The target is the cyclic-phosphate processing Receiver domain-containing protein from Rikenellaceae.

Target sequence: MKTYKVLLDDYRNPEDVYYLTHDEVYLEQGWLVVRSFEELTANISGYYHRGAFPYLVSFDSAISTMHLSRDSGSVETFVEKTAVDCACWLAEYVAKYALELPEVRVHSSDDEAAKSILKVFDAFKEKK

Starting nanobody, numbered sequentially along the chain: QVQLQESGGGLVQAGGSLRLSCAASGSNIRIIYAGWYRQAPGKEREFVAGITPLGYTKYADSVKGRFTISRDNDTVYLQMNSLKPEDTAVYYCAALIVPPSRPDYADDYWGQGTQVTVSS

The predicted pose of the binder on its target:
């Protein structure tokens, strides 16, 4: 199985994340950058069907926002998929195909959002 | 406010069965995962069973083959068969939940616990 790294971030590249984190992994080659839930799921599943799966996924916590939409005198709530949704998808994809879970990082200054993402993956870990 | 409420505990003779339920209150909540934990007197809380939204399950070795976790939308169940005195404990429901007001956040919620007592 060929392997690679994924950066989930709606506007930054790995080198931008290096300057924020000082983690030299972001200076390495082999990053796939995805900008949304849809890009994450399409690329990871597509590469898996071609014999590649990531060993590291780095999450931004702020890849979408809640907003209200209004049309023709009514108010509807529409919420784009969030980083938590991305985490859920990946964790269940790994379980579905009996894959090895990638190393997960969160490159965010929002500690509560980072904990939320990490809690998703902790739910799949073995319990004693 | 999201709250978890357990029910179905009680006293049962060894070899008997109980079915625990855990109802999550609140509208439009998303349960990312749910599980049952137990704590016997003088012991640490231990994992019993867990379930994901797609229905993948995990069990502690001590309960495999005797207990079955299941879920519907807002309720998580634990079917407990072939009960032993060693299963005597307070059983807690726990869930990782995303409330609709904060779709980018998830947090752990715990029930208050329900006593299960298995007599010999």
């Amino acid at each position: 199985m060929k392997t690679y790294k994924v950066l989930l971030d709606d506007y930054r590249n790995p080198e931008d994340v290096y300057y924020l984190t000082h983690d030299e992994v972001y200076l390495e080659q082999g990053w796939l950058v995805v900008r949304s839930f849809e890009e994450l799921t399409a690329n990871i599943s597509g590469y898996y069907h071609r014999g590649a799966f990531p060993y590291l996924v780095s999450f931004d916590s702020a890849i979408s926002t809640m907003h209200l939409s209004r049309d023709s005198g009514s108010v509807e709530t529409f919420v784009e998929k969030t980083a938590v949704d991305c985490a859920c998808w990946l964790a269940e994809y790994v379980a579905k195909y009996a894959l090895e879970l990638p190393e997960v990082r969160v490159h965010s200054s929002d500690d509560e959002a980072a904990k939320s993402i990490l809690k998703v993956f902790d739910a799949f870990k073995e319990k004693k | 406010q999201v709250q978890l409420q357990e029910s179905g505990g009680g006293l049962v003779q060894a070899g008997g069965s109980l079915r625990l339920s855990c109802a999550a209150s609140g509208s439009n909540i998303r349960i990312i995962y749910a599980g049952w934990y137990r704590q016997a007197p003088g012991k640490e809380r231990e994992f019993v069973a867990g379930i994901t939204p797609l229905g993948y399950t995990k069990y502690a070795d001590s309960v495999k083959g005797r207990f079955t976790i299941s879920r519907d939308n807002d309720t998580v169940y634990l079917q407990m068969n072939s009960l032993k005195p060693e299963d005597t404990a307070v059983y807690y429901c726990a869930a990782l939940i995303v409330p609709p007001s904060r779709p980018d956040y998830a947090d752990d919620y715990w029930g208050q616990g329900t006593q299960v007592t298995v007599s010999s």

All structures and binding outcomes described here are computational predictions, and none comes from an assay.

## Design 1: position 54

When glycine is introduced in place of Leu54 in CDR2 of the starting nanobody, predicted binding improves. The starting design has no reliable modelled pose, whereas Gly54 forms a backbone hydrogen bond to Glu92, on a target helix. Glycine may help the loop present its backbone to this carboxylate. The variant becomes the working design.

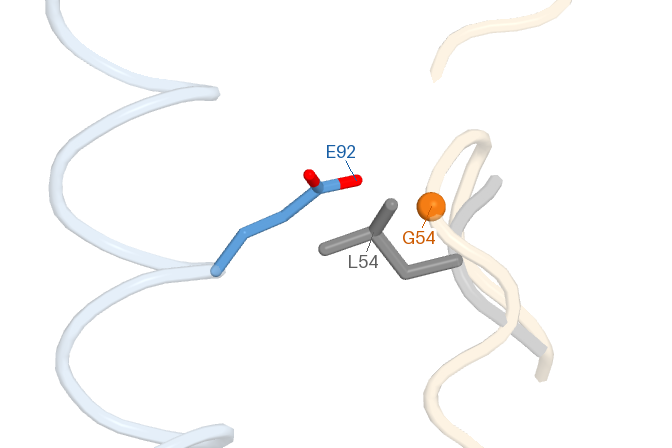
Glycine in place of Leu54 near the target's Glu92, with the old side chain gray, the new residue orange and the target blue. Dashes in these pictures mark polar contacts in a single prediction; a bond that most other predictions lack is treated as absent in the text.

## Design 2: position 53

Lysine in place of Pro53, also in CDR2, gives a predicted gain over the working design. The proline packs against the target's Cys88, while the lysine forms a backbone hydrogen bond to the target's Glu92. Proline has no amide hydrogen to donate, so making one available may account for the gain. Lys53 is carried forward.

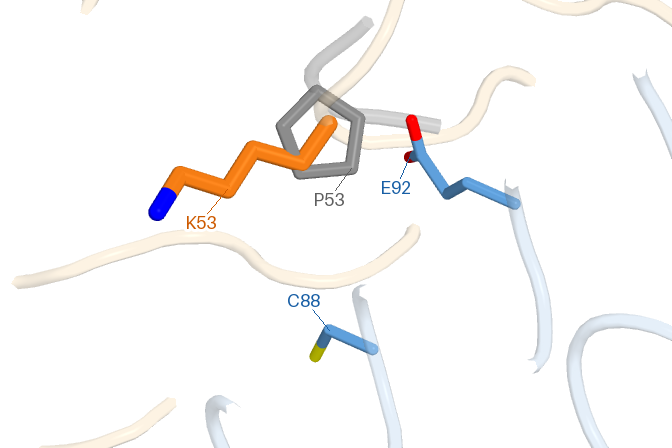
Lysine in place of Pro53, with the target's Cys88 and Glu92.

## Design 3: position 33

With isoleucine in place of Tyr33 in CDR1, predicted affinity decreases. The tyrosine rests on the target's Ala123, and the isoleucine reaches Val120 and Phe124 as well. The binder's Tyr56 meanwhile shifts from the target's Lys96 to Ala95. The wider contact does not pay, perhaps because a branched side chain fits this helix less well than a flat ring.

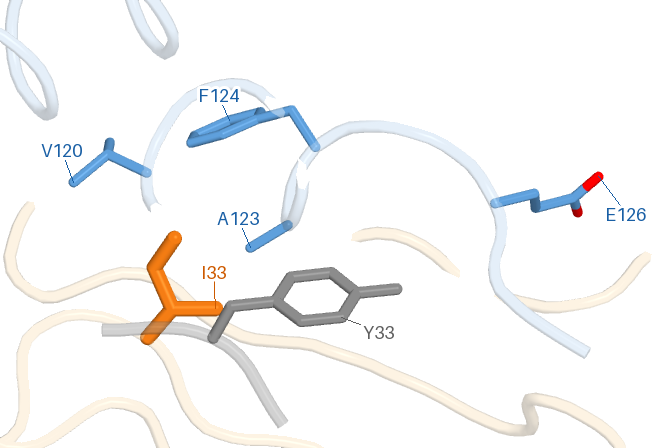
Isoleucine in place of Tyr33, with the target's Val120, Ala123, Phe124 and Glu126.

## Design 4: position 54

Aspartate in place of Gly54 leaves predicted engagement of the target essentially unchanged. It preserves the backbone hydrogen bond to the target's Glu92 and adds packing there, but also brings two negative charges together. These effects may offset each other. The working design retains glycine, although the position appears to have room for a side chain.

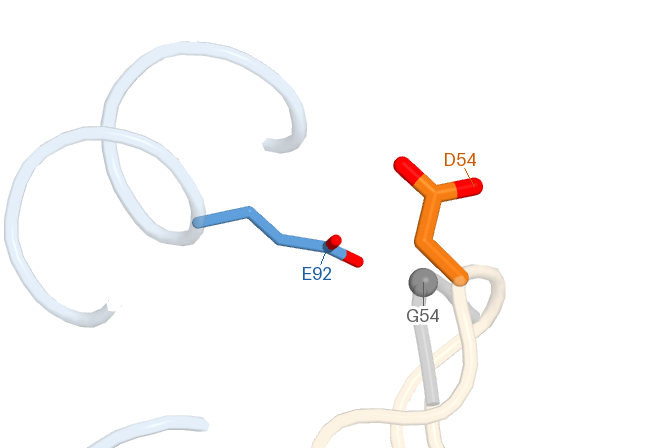
Aspartate in place of Gly54, beside the target's Glu92.

## Design 5: position 33

When threonine is introduced in place of Tyr33, predicted binding is greatly weakened. The tyrosine lies against the target's Ala123, whereas the variant cannot be placed reliably on the target. Threonine is smaller and more polar than isoleucine, and probably replaces even less of the ring's surface.

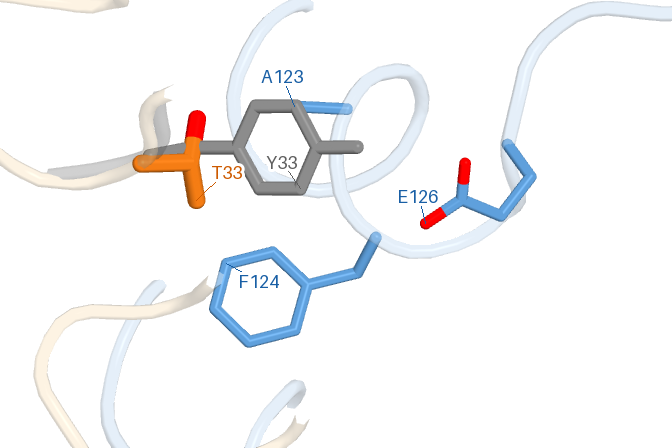
Threonine in place of Tyr33, laid onto the earlier pose beside the target's Ala123, Phe124 and Glu126.

## Design 6: position 103

For serine in place of Pro103 in CDR3, the predicted result is a large loss. The proline's backbone forms a hydrogen bond to Thr82, on a target strand, and the variant has no dependable pose. Serine could make the same bond, so the likelier cause is the loss of a ring that holds the loop in shape.

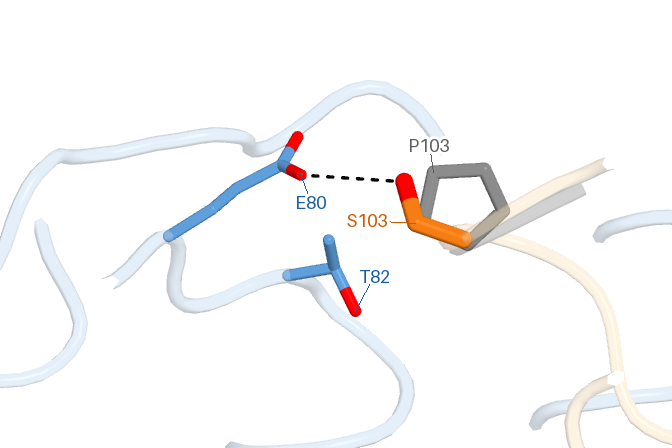
Serine in place of Pro103, with the target's Glu80 and Thr82.

## Design 7: position 99

With aspartate in place of Pro99 in CDR3, predicted affinity increases. Neither residue makes lasting contact with the target, although the binder's Ile32 now packs against the target's Val84. The effect is presumably indirect, possibly through loop conformation, and the contacts do not settle it. Asp99 joins the working design.

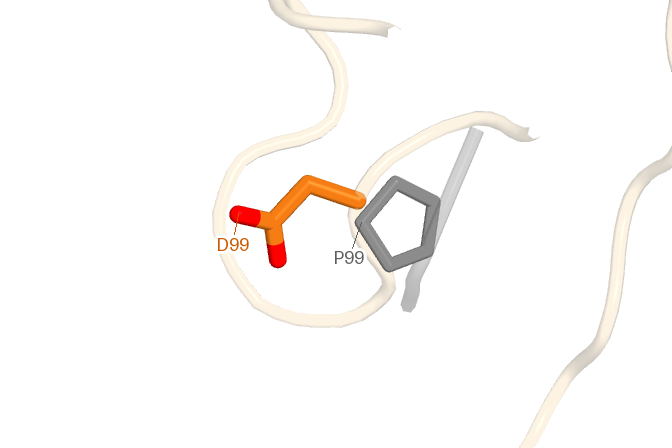
Aspartate in place of Pro99, with no target residue close enough to be drawn.

## Design 8: position 105

The predicted outcome of tryptophan in place of Tyr105 in CDR3 is a loss. The tyrosine hydrogen-bonds to the target's Asp110 and packs against Asp110, Glu112 and Ala113; tryptophan keeps only the packing on the last two. Nearby, the binder's Arg102 switches its salt bridge from the target's Glu112 to Asp110. The binder's Asp104 settles against the target's Thr82 but also approaches the like-charged Asp110. Tyrosine's hydroxyl and smaller ring seem better suited to this acidic patch.

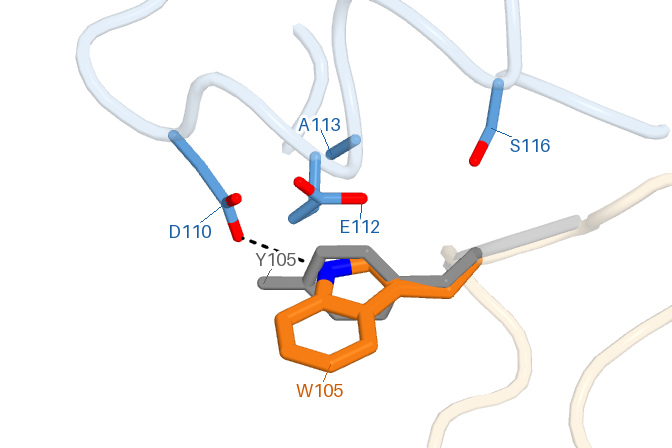
Tryptophan in place of Tyr105, with the target's Asp110, Glu112, Ala113 and Ser116.

## Design 9: position 30

When phenylalanine is introduced in place of Arg30 in CDR1, predicted binding weakens. The arginine forms a salt bridge with the target's Asp85, whereas the ring finds no steady partner. The binder's Ile32 also leaves the target's Val120, its Pro103 loses the hydrogen bond to Thr82, and its Asp107 nears the like-charged Glu112. With changes so dispersed, the loss cannot be assigned to the salt bridge alone.

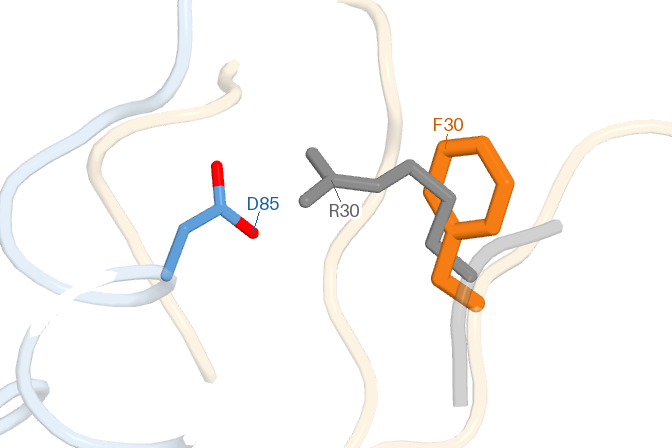
Phenylalanine in place of Arg30, with the target's Asp85.

## Design 10: positions 52, 53 and 56

Tryptophan in place of Thr52, phenylalanine in place of Lys53 and glutamine in place of Tyr56, all in CDR2, together give predicted parity with the working design. Trp52 gives up a hydrogen bond to the target's Glu92 but extends its packing from Glu92 and Phe124 to Ala91 and Ala123. Phe53 keeps the backbone bond to Glu92 while losing the salt bridge that Lys53 by now makes with the target's Asp85. Gln56 packs on the target's Lys96 but no longer on Glu92, and the binder's Lys58 loses its hydrogen bond to the Phe124 backbone. Added packing may balance the lost polar contacts. None of these substitutions is kept.

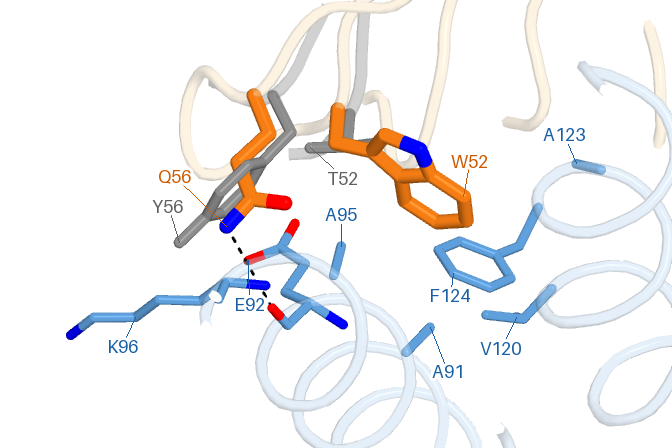
Tryptophan in place of Thr52 and glutamine in place of Tyr56, with target residues including Glu92, Lys96 and Phe124.

## Design 11: position 30

With proline in place of Arg30, predicted affinity holds. The salt bridge to the target's Asp85 again disappears, as do the contacts of the binder's Ile32, Lys53 and Pro103 with the target's Val84, Glu92 and Thr82, respectively. The bridge therefore seems dispensable, and the contacts do not explain why proline fares better than phenylalanine. The working design keeps Arg30.

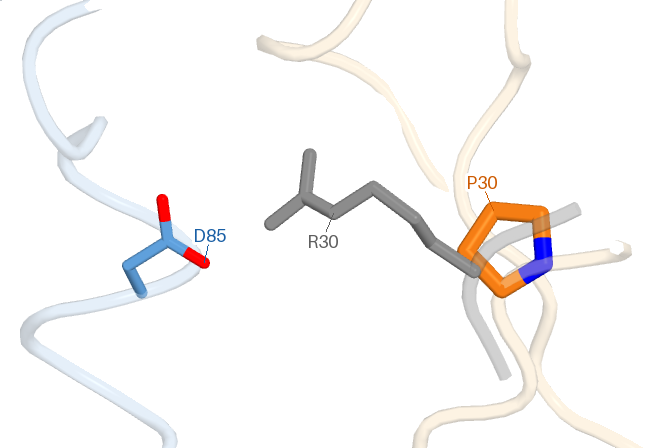
Proline in place of Arg30, with the target's Asp85.

## Design 12: position 107

Threonine in place of Asp107 in CDR3 reduces predicted engagement of the target. The aspartate forms a salt bridge with the target's Lys119, which the neutral threonine only grazes. No other contact changes, suggesting that this charge pair contributes directly.

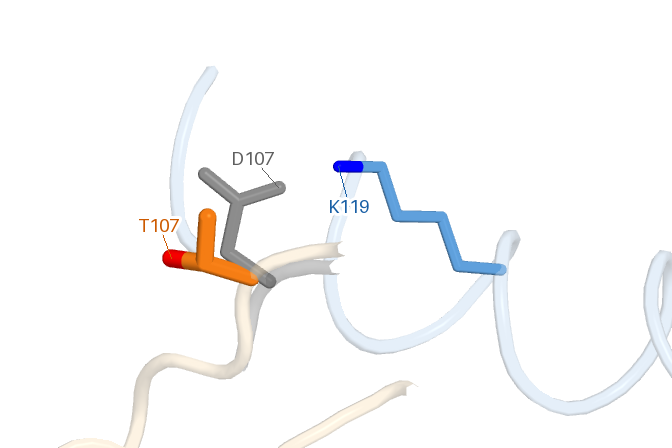
Threonine in place of Asp107, with the target's Lys119.

## Design 13: position 58

When asparagine is introduced in place of Lys58 in CDR2, predicted binding improves. The lysine hydrogen-bonds to the backbone of the target's Phe124 and packs on Phe124 and Lys127. Asparagine bonds instead to the backbone of Lys127 and still packs against it, while the binder's Ile32 leaves the target's Val84. A short, neutral amide may suit this lysine-rich end of the target better than another positive charge. Asn58 is carried forward.

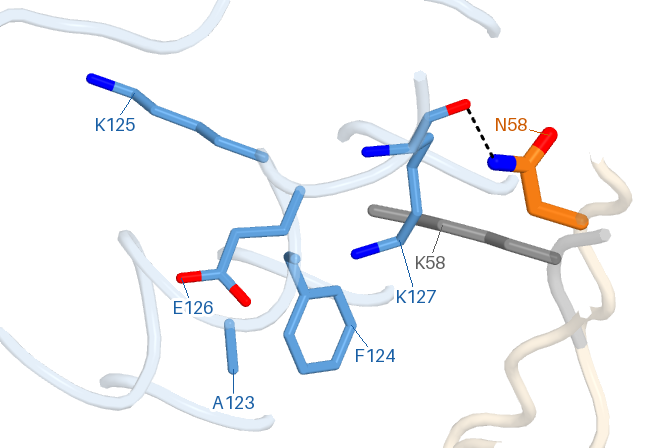
Asparagine in place of Lys58, with the target's Ala123 through Lys127.

## Design 14: positions 33, 53 and 107

For lysine in place of Tyr33, arginine in place of Lys53 and glutamate in place of Asp107, the combined result is a large predicted loss. In the working design, these residues respectively pack on the target's Ala123 and Lys127, bond through the backbone to Glu92, and pair with Lys119. The variant has no reliable pose. Earlier results make removal of the ring at position 33 a plausible cause, but no substitution is isolated here.

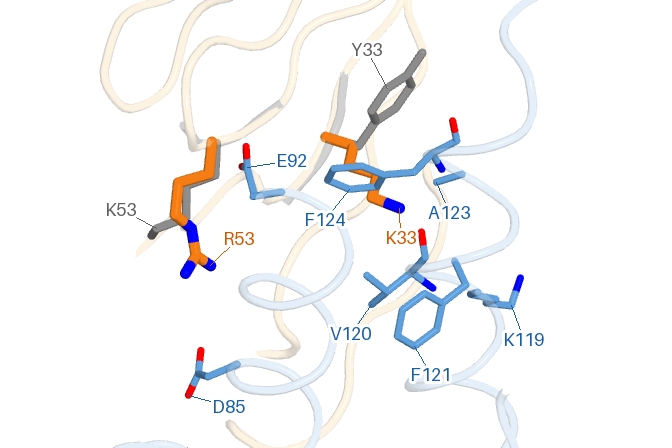
Lysine in place of Tyr33 and arginine in place of Lys53, laid onto the earlier pose with target residues including Asp85, Glu92, Ala123 and Phe124.

## Design 15: position 33

With tryptophan in place of Tyr33, predicted affinity is about the same. The tyrosine packs on the target's Ala123 and Lys127, while tryptophan packs on Ala123 and Phe124 and hydrogen-bonds to the Ala123 backbone. The binder's Tyr56 and Pro103 also gain packing on the target's Ala95 and Thr82, respectively. A second large aromatic residue thus seems to serve equally well, and Tyr33 stays.

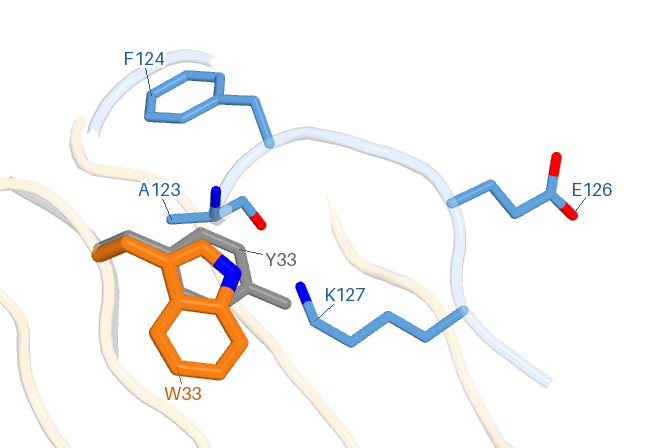
Tryptophan in place of Tyr33, with the target's Ala123, Phe124, Glu126 and Lys127.

## Design 16: positions 54, 56 and 104

The predicted outcome of tyrosine in place of Gly54, arginine in place of Tyr56 and arginine in place of Asp104 is an improvement. Tyr54 exchanges the backbone bond to the target's Glu92 for packing against Cys88, Trp89, Glu92 and Phe124. Position 56 leaves the target's Lys96, and its arginine packs on Glu92 and Ala95, forms a salt bridge with Glu92 and hydrogen-bonds to the Phe124 backbone. In CDR3, Arg104 packs on the target's Ala62 and Thr82, where the aspartate makes only glancing contacts.

Elsewhere, the binder's Lys53 trades its bond to the target's Glu92 for packing on Cys88, and its Asn58 reaches Glu126. The binder's Ile32 leaves the target's Val120, and its Asp107 nears the like-charged Glu112. Aromatic packing between two helices and better charge pairing could both contribute, but their shares cannot be separated. All three substitutions enter the working design.

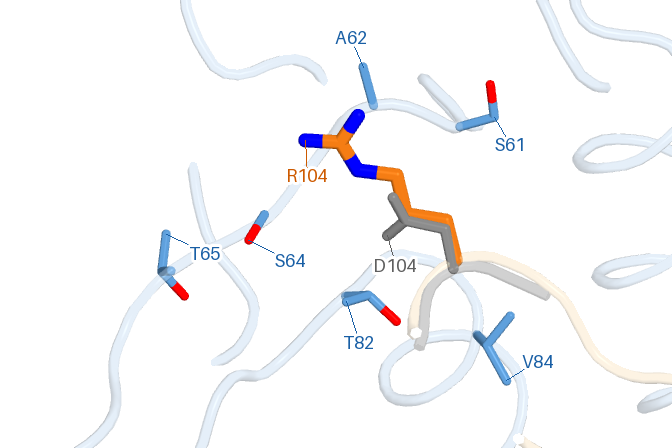
Arginine in place of Asp104, with target residues including Ser61, Ala62, Thr82 and Val84.

## Design 17: position 33

When asparagine is introduced in place of Tyr33, predicted binding falls sharply. The tyrosine now packs on the target's Ala123 and Phe124 and hydrogen-bonds to Lys127, whereas the variant has no trustworthy pose. As with threonine, a small polar side chain apparently cannot stand in for the ring.

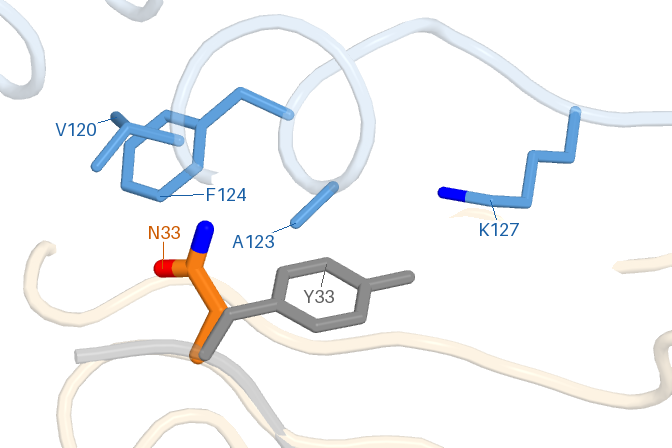
Asparagine in place of Tyr33, laid onto the earlier pose with the target's Val120, Ala123, Phe124 and Lys127.

## What the predictions favor

Design 16 is the best overall, with a confidently modelled interface and far better predicted binding than the start. It carries the substitutions Lys53, Tyr54, Arg56, Asn58, Asp99 and Arg104.

Its sequence is: QVQLQESGGGLVQAGGSLRLSCAASGSNIRIIYAGWYRQAPGKEREFVAGITKYGRTNYADSVKGRFTISRDNDTVYLQMNSLKPEDTAVYYCAALIVDPSRPRYADDYWGQGTQVTVSS

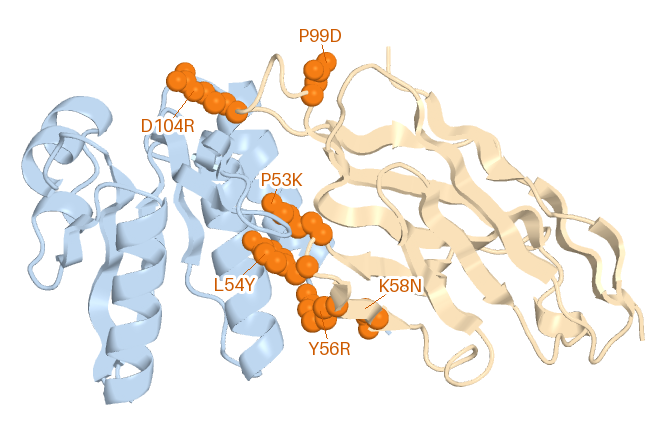
The whole final complex, with the target pale blue, the binder pale orange and the side chains that differ from the start as orange spheres.

In CDR1, the predictions favor a large aromatic residue at position 33, against the target's Ala123 and Phe124. Position 30 is less demanding, since its salt bridge can be lost without a predicted cost.

In CDR2, they favor lysine over proline at position 53, near the target's Asp85, Cys88 and Glu92, and a neutral amide at 58 against the backbone of the target's Lys127. An aromatic residue at 54 by the target's Trp89 and Phe124, and arginine at 56 paired with its Glu92, are supported only as a group with the binder's Arg104.

In CDR3, they favor proline at 103 beside the target's Thr82, tyrosine at 105 bonded to its Asp110, and aspartate at 107 paired with its Lys119. Aspartate is also preferred to proline at 99, without touching the target.

The substitutions to avoid are smaller, nonaromatic residues at 33, phenylalanine at 30, serine at 103, tryptophan at 105 and neutral threonine at 107.